# A nanobody against bacterial 7,8-dihydroneopterin aldolase

The target is bacterial 7,8-dihydroneopterin aldolase: MGTIGIKDLKITCIIGIYPAERTTTQTLLLDIEIDYPFSTAVMSEDITQTIDYAKVAEQLTELAVTGRYQLIETLAEHAAQLLFKTYPHIQRLRLDIKKPNALPAATYPYVRLERFPHSY

The starting nanobody, numbered sequentially and not by an antibody scheme, is: QVQLQESGGGSVQAGGSLKLSCAASGRTFRILSTGWFRQAPGQDREFVATIFGNGITFYADSVKGRFTISRDNAKNTGYLQMNSLKPEDTAVYYCAAVYKDRGGRFVFSQYWGQGTQVTVSS

In silico complex, binder last:
Amino acid sequence: MGTIGIKDLKITCIIGIYPAERTTTQTLLLDIEIDYPFSTAVMSEDITQTIDYAKVAEQLTELAVTGRYQLIETLAEHAAQLLFKTYPHIQRLRLDIKKPNALPAATYPYVRLERFPHSY
Amino acid sequence: QVQLQESGGGSVQAGGSLKLSCAASGRTFRILSTGWFRQAPGQDREFVATIFGNGITFYADSVKGRFTISRDNAKNTGYLQMNSLKPEDTAVYYCAAVYKDRGGRFVFSQYWGQGTQVTVSS
Repeated sequence: MGTIGIKDLKITCIIGIYPAERTTTQTLLLDIEIDYPFSTAVMSEDITQTIDYAKVAEQLTELAVTGRYQLIETLAEHAAQLLFKTYPHIQRLRLDIKKPNALPAATYPYVRLERFPHSY
Repeated sequence: QVQLQESGGGSVQAGGSLKLSCAASGRTFRILSTGWFRQAPGQDREFVATIFGNGITFYADSVKGRFTISRDNAKNTGYLQMNSLKPEDTAVYYCAAVYKDRGGRFVFSQYWGQGTQVTVSS
């Protein structure tokens, strides 16, 4: 079992419930950790058996831009569903979504979720 | 630049069906996903469905099981099949596409069509 991760993936998208948020984009920061068995990909040196973190980043950016979400919780849940549908070998996903500037007295508030194959 | 044109809207009785189309023109080879949104008078634009380049789909809970999104990449056209229509589905339906900008960065733009009216009467 191995982990691949992305820290502070910057995504510029529409997010939030306030009227100004519905018309002005904000930058979210995402942390992603994916646990999956490395043994199949390592033994075959077959990149089609790996999870490509560049593809993960593209998919999450596409989702966030397309979805124009109100709640970061909704984005997080849809992101998990998308990744599990795309990569059936995932054994654990942890996803943080940080919303800088949403709380002036803090660096960022955030939402974290953790999902497993049996969550779906 | 990408241009989107919706078609297939109209009036239908409750329980009826309509199929919306979204034809893309311009630099369509960089489109990553196609989505549908709707807006009733006095309401915010609401997500309906999206289809990603890898074929994965998402639906709003209010339309799941009744609406089916699809895409024909050869024709650069997206479709929304709407079955079992309800008066609550009455809205202007907008097609949207997410376009990956040139240069390899994670810079994405969302383009919109002009909208097509769907009216469902009881």

All structures and binding effects described here are computed predictions, not measurements.

Round 1. The predicted affinity class for glutamine in place of Phe58, in the binder's CDR2, is severely compromised. The phenyl ring lies against target Leu63, His78, Gln81 and Leu82, whereas the variant cannot be docked reliably. A flexible, polar amide is probably a poor substitute for a broad hydrophobic face on this helical patch. The starting design remains the parent sequence.

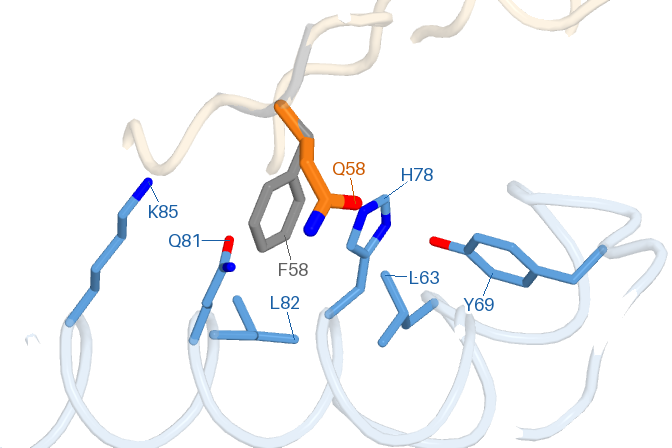
Glutamine in place of Phe58 is overlaid on the parent's pose near target Leu63, His78, Gln81 and Leu82, with the old side chain gray, the new one orange and target residues blue. Dashes in these pictures mark polar contacts in a single prediction; a bond that most other predictions lack is treated as absent in the text.

Round 2. With tyrosine in place of both Leu32 and Ser33 in CDR1, and isoleucine in place of Phe106 in CDR3, predicted affinity goes down sharply. In the parent, Leu32 touches target Glu62, Ser33 hydrogen-bonds to Glu62 and Thr66, and Phe106 rests on Ala57 and Glu58. Two large rings may crowd CDR1, but the variant yields no dependable structure to confirm this.

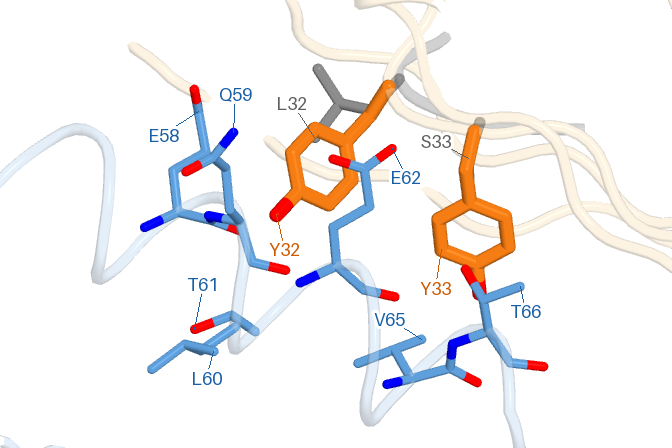
Tyrosines in place of Leu32 and Ser33 are overlaid on the parent's pose near target Glu62 and Thr66.

Round 3. According to the prediction, the variant with tyrosine in place of Phe52 and Phe58 and aspartate in place of Gly53 binds far worse than the parent sequence. Both CDR2 phenylalanines cover target Leu63 and Leu82, while Gly53 grazes target Glu62. No trustworthy pose emerges. Burial of the new hydroxyls could be responsible, as could repulsion between the aspartate and Glu62.

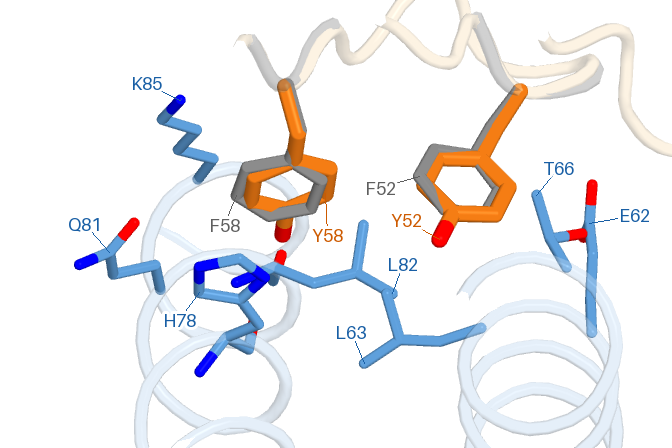
Tyrosines in place of Phe52 and Phe58 are overlaid on the parent's pose near target Glu62, Leu63, His78 and Leu82.

Round 4. With leucine in place of Ile56, threonine in place of Val98 and asparagine in place of Phe106, the modelled interface is plausibly as stable as before. Leu56 keeps target Leu82 and Lys85 but leaves Thr86. Thr98 trades packing against target Val65 and Thr66 for a hydrogen bond to Thr66, and Asn106 shifts to target Thr61. Binder Ser33 and Phe52 also lose some contact. Gains and losses may cancel, and the mutations are not kept.

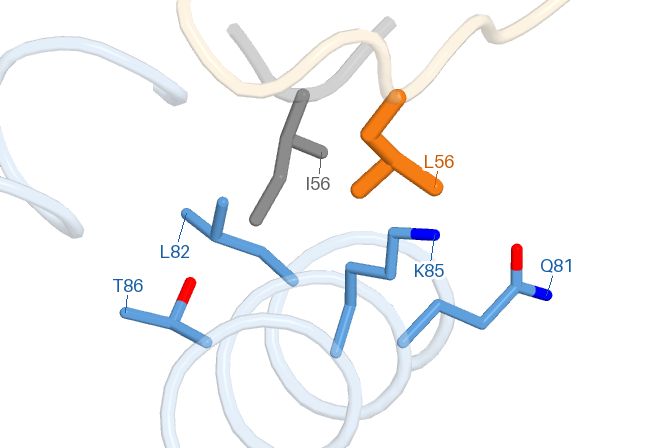
Leucine in place of Ile56 is shown with target Gln81, Leu82, Lys85 and Thr86.

Round 5. The variant with serine in place of Gly53 probably binds more strongly, the model indicates. Where glycine hardly reaches target Glu62, serine hydrogen-bonds to it through both backbone and side chain. A small hydroxyl suits a carboxylate, and this pairing appears to outweigh the loss of binder Ser33's backbone bond to Glu62 and of Phe52's contact with target Leu82. Ser53 enters the parent sequence.

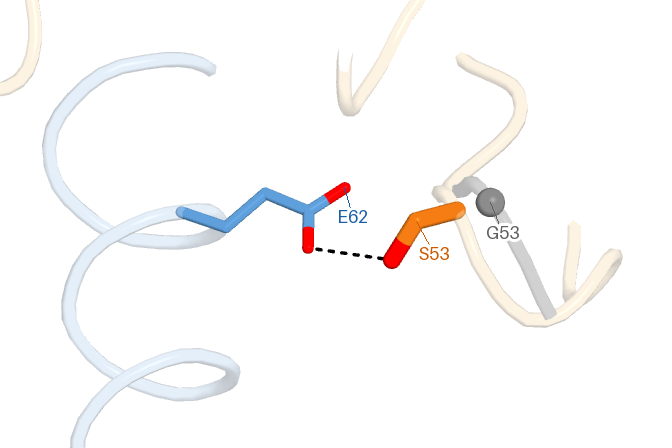
Serine in place of Gly53 is shown with target Glu62.

Round 6. The variant with leucine in place of both Phe52 and Val98 is expected to show stronger binding than the parent sequence. Leu52 retains target Glu62 and Leu63 and exchanges Thr66 for Leu82. In CDR3, Leu98 retains target Val65 and exchanges Thr66 for Glu62. Framework Phe37 gains target Gly67, while binder Thr50 and Ile56 lose some packing. The leucines may fit the helical surface more closely, though their contributions cannot be separated. Both are carried forward.

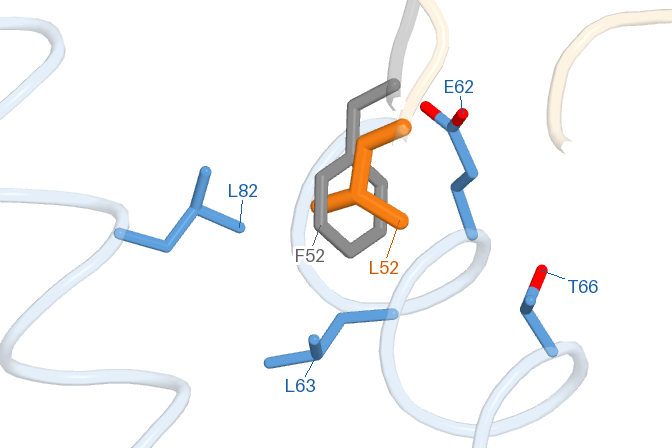
Leucine in place of Phe52 is shown with target Glu62, Leu63, Thr66 and Leu82.

Round 7. The predicted affinity class for threonine in place of Ser33, with leucine in place of Gln110, is essentially unaltered. Ser33 leans on target Glu62 and hydrogen-bonds to Thr66, and Thr33 reverses those roles. Leu110 gives up a hydrogen bond to target Arg68 and only brushes Val65 and Thr66. Added packing by binder Ile56 and Leu98 may compensate. The parent sequence stands.

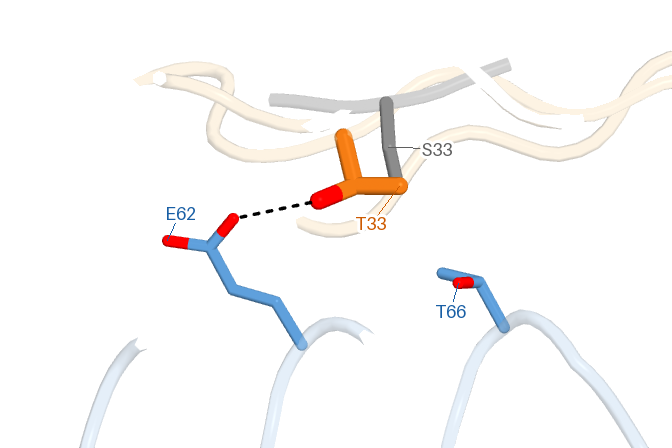
Threonine in place of Ser33 is shown with target Glu62 and Thr66.

Round 8. With tyrosine in place of both Phe58 and Phe106, computed affinity goes down steeply. The parent rings occupy separate target patches, Phe58 around Leu63 and Leu82, and Phe106 at Ala57 and Glu58. The variant has no reliable binding mode. Each mutation adds only a hydroxyl, which suggests that at least one site lacks the room or a polar partner for it.

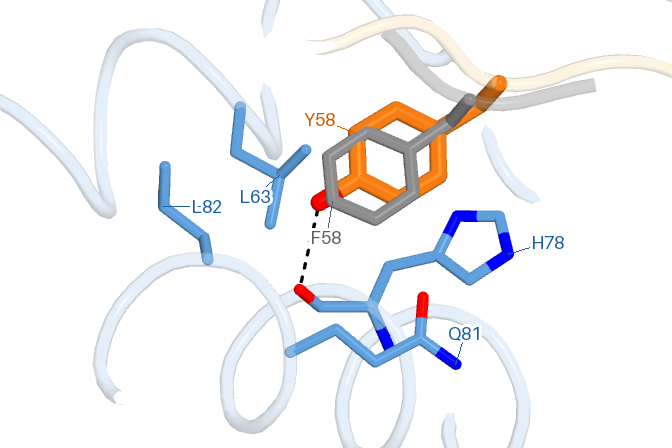
Tyrosine in place of Phe58 is shown with target Leu63, His78, Gln81 and Leu82.

Round 9. According to the prediction, the variant with alanine in place of Thr50 and serine in place of Arg105 binds much as the parent sequence does. Position 50 scarcely meets target Thr66 in either form. Arg105 makes a salt bridge with target Glu58, while Ser105 finds no lasting partner. The bridge seems to be worth little, as is common for charge pairs exposed to water, although new packing of binder Ser33 and Leu52 against Thr66 could mask a cost. Neither mutation is retained.

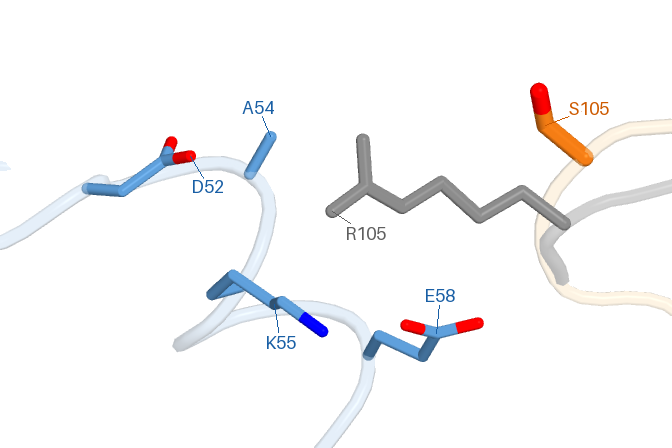
Serine in place of Arg105 is shown with target Asp52, Ala54, Lys55 and Glu58.

Round 10. With tyrosine in place of Ser33, the modelled interface is plausibly less stable. The ring lies against target Thr66 but forfeits serine's hydrogen bond to it and the contact with Glu62. Farther away, binder Gln110 loses its bond to target Arg68. This single mutation suggests that position 33 needs its hydroxyl close to the backbone, and serine stays.

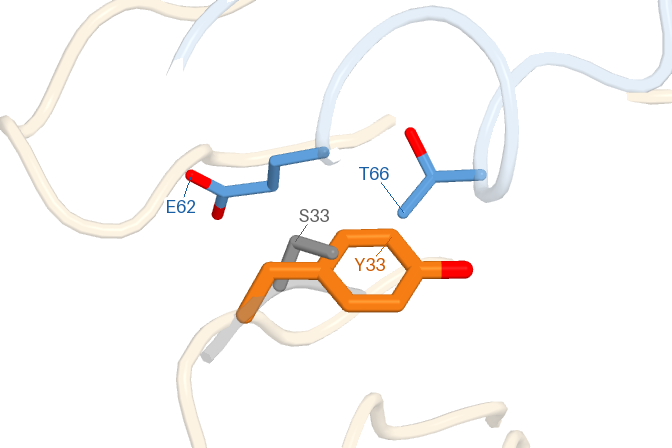
Tyrosine in place of Ser33 is shown with target Glu62 and Thr66.

Round 11. The variant with valine in place of Ile56 and phenylalanine in place of both Leu98 and Arg105 probably binds far less strongly, as modelled. In the parent, Ile56 meets target Leu82 and Lys85, Leu98 meets Glu62 and Val65, and Arg105 pairs with Glu58. The variant cannot be placed with confidence. Since round 9 tolerates loss of the salt bridge, the bulk of a new ring is a likelier cause.

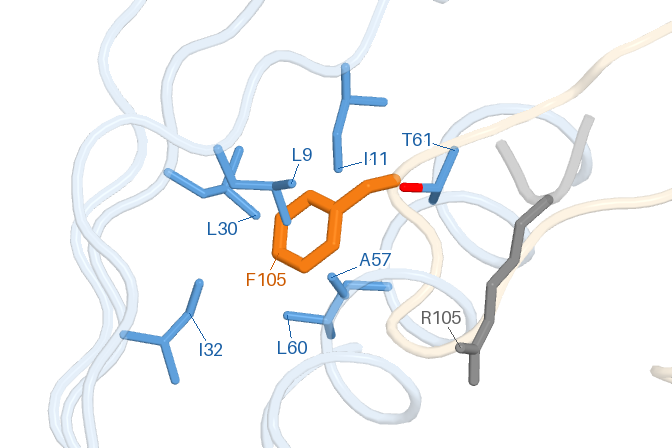
Phenylalanine in place of Arg105 is overlaid on the parent's pose near target Leu9, Ala57, Leu60 and Thr61.

Round 12. The variant with glycine in place of Leu32, valine in place of Ile56 and leucine in place of Gln110 is expected to show stronger binding than the parent sequence. Position 32 remains at the margin of target Glu62, and Val56 preserves the contacts with target Leu82 and Lys85. Leu110 replaces a hydrogen bond to target Arg68 with packing against Val65 and Arg68. That nonpolar contact may help, but Leu110 brings no net gain in round 7, so its companions probably matter. All three mutations are adopted.

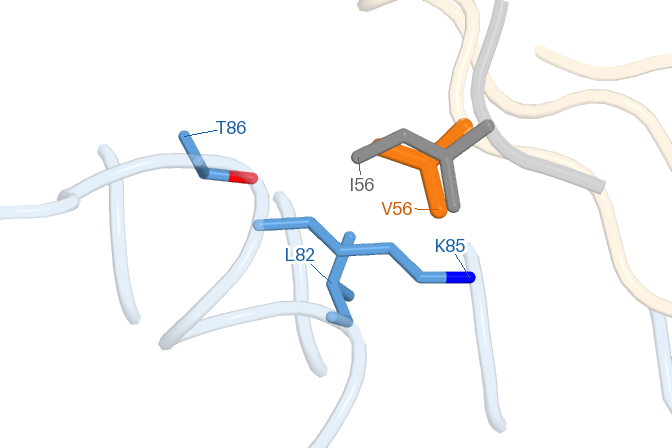
Valine in place of Ile56 is shown with target Leu82, Lys85 and Thr86.

Round 13. The predicted affinity class for arginine in place of Leu98, lysine in place of Phe108 and tyrosine in place of Leu110 is severely compromised. These CDR3 residues of the parent form a hydrophobic cover over target Thr61, Glu62, Val65 and Arg68. No credible complex is found for the variant. Despite the nearby glutamate, burying two positive charges may cost more than ion pairing can return.

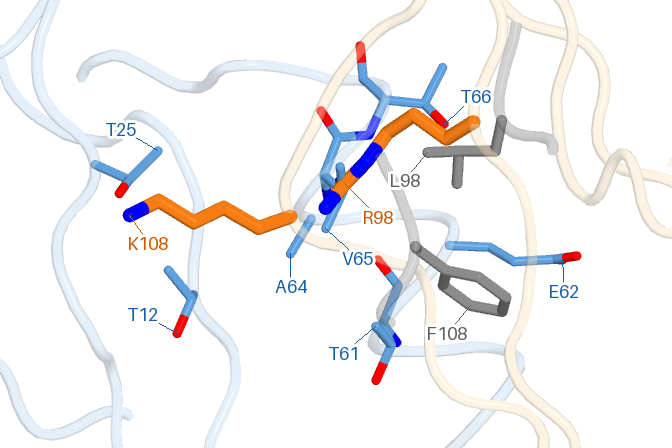
Arginine in place of Leu98 and lysine in place of Phe108 are overlaid on the parent's pose near target Thr61, Glu62 and Val65.

Round 14. With threonine in place of Ser33, glutamine in place of Arg105 and leucine in place of Phe106, predicted affinity goes up. Thr33 moves its hydrogen bond from target Thr66 to Glu62 while still resting on Thr66. In this parent, neither Arg105 nor Phe106 holds the target steadily. Gln105 stays free, but Leu106 settles against target Ala57 and Glu58, and binder Phe108 gains target Val65. A better-seated CDR3 is a reasonable explanation, though no mutation is isolated. All three join the parent sequence.

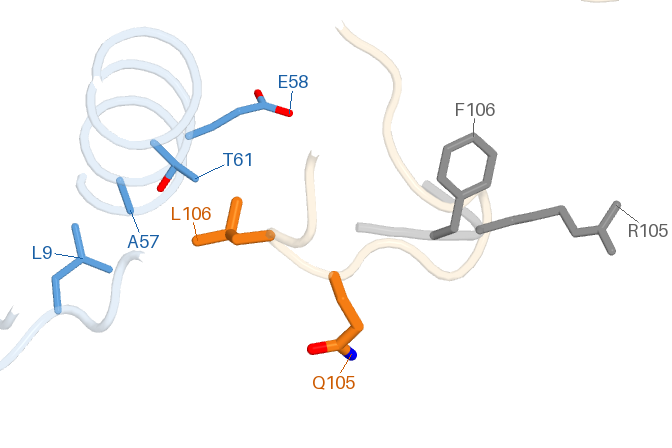
Leucine in place of Phe106 and glutamine in place of Arg105 are shown near target Ala57, Glu58 and Thr61, with the old binder overlaid on the new pose.

Round 15. According to the prediction, the variant with serine in place of Phe58 and leucine in place of Ser109 binds far worse than the parent sequence. Ser58 only skims target Leu63 and His78 and no longer reaches Gln81 or Leu82. Position 109 has no stable contact before or after. Loss of the ring is the likely cause, in keeping with round 1, and new contacts from binder Phe47, Thr50 and Leu52 do not make up the difference.

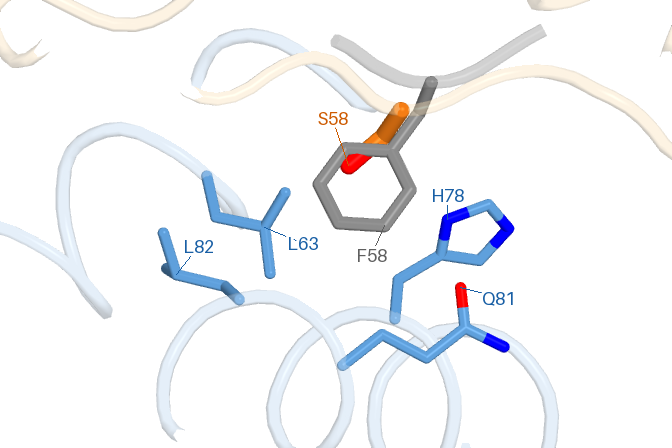
Serine in place of Phe58 is shown with target Leu63, His78, Gln81 and Leu82.

Round 16. With phenylalanine in place of Gly35, threonine in place of Ser53 and tyrosine in place of Leu98, the modelled interface is plausibly much less stable. In the parent, Gly35 lies just within reach of target Thr66, Ser53 bonds to Glu62, and Leu98 sits against Glu62 and Val65. Every mutation adds bulk facing the same helix, so crowding is a fair guess, but the variant's pose is too uncertain to show it.

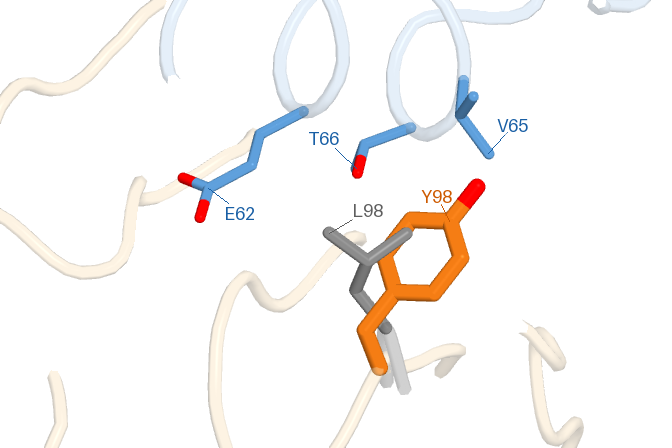
Tyrosine in place of Leu98 is overlaid on the parent's pose near target Glu62, Val65 and Thr66.

Round 17. The variant with leucine in place of Val56, tyrosine in place of Phe58 and alanine in place of Ser109 probably binds far less strongly, by the computation. Val56 and Phe58 share the patch around target Leu82, and the variant finds no convincing pose. Leu56 is tolerated in round 4 and Ser109 has no steady partner, so suspicion falls on Tyr58, as in rounds 3 and 8. The parent sequence is unchanged.

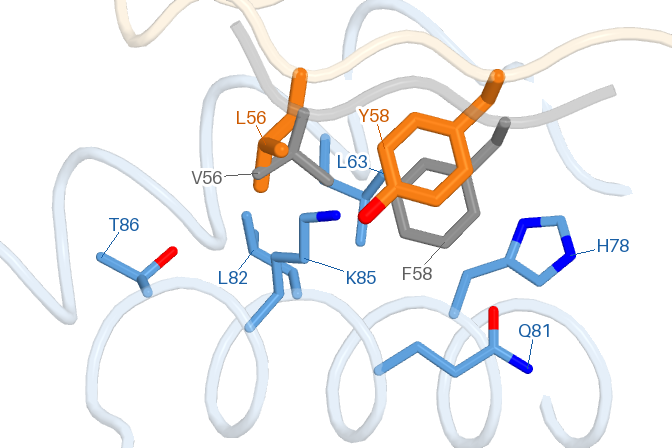
Tyrosine in place of Phe58 and leucine in place of Val56 are shown with target Leu63, His78, Leu82 and Lys85.

The best design comes from round 14. It has a confidently modelled interface and is predicted to bind far better than the starting nanobody. Its sequence is: QVQLQESGGGSVQAGGSLKLSCAASGRTFRIGTTGWFRQAPGQDREFVATILSNGVTFYADSVKGRFTISRDNAKNTGYLQMNSLKPEDTAVYYCAALYKDRGGQLVFSLYWGQGTQVTVSS

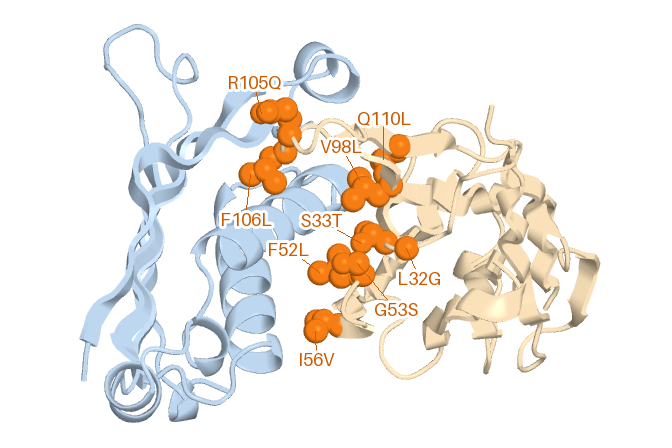
The final complex is shown with the target pale blue, the binder pale orange and the side chains that differ from the start as orange spheres.

The predictions favor, above all, phenylalanine at binder position 58, set against target Leu63, His78, Gln81 and Leu82 and flanked by aliphatic side chains at binder positions 52 and 56. Target Glu62 is best met by small hydroxyl residues, serine at 53 and threonine or serine at 33. In CDR3, the favored leucines at 98, 106 and 110 join Phe108 in a nonpolar strip along the target helix from Ala57 to Thr66. Several untested contacts complete the site: binder Asn54 with target Thr86, Lys100 with target Glu58, and framework Phe37 and Trp112 with target Arg68.

The predictions disfavor glutamine at 58 and tyrosine at 33, each tested alone. On the less direct evidence of combined mutations, they also weigh against serine or tyrosine at 58, aromatic rings at 98, and positive charges at 98 and 108.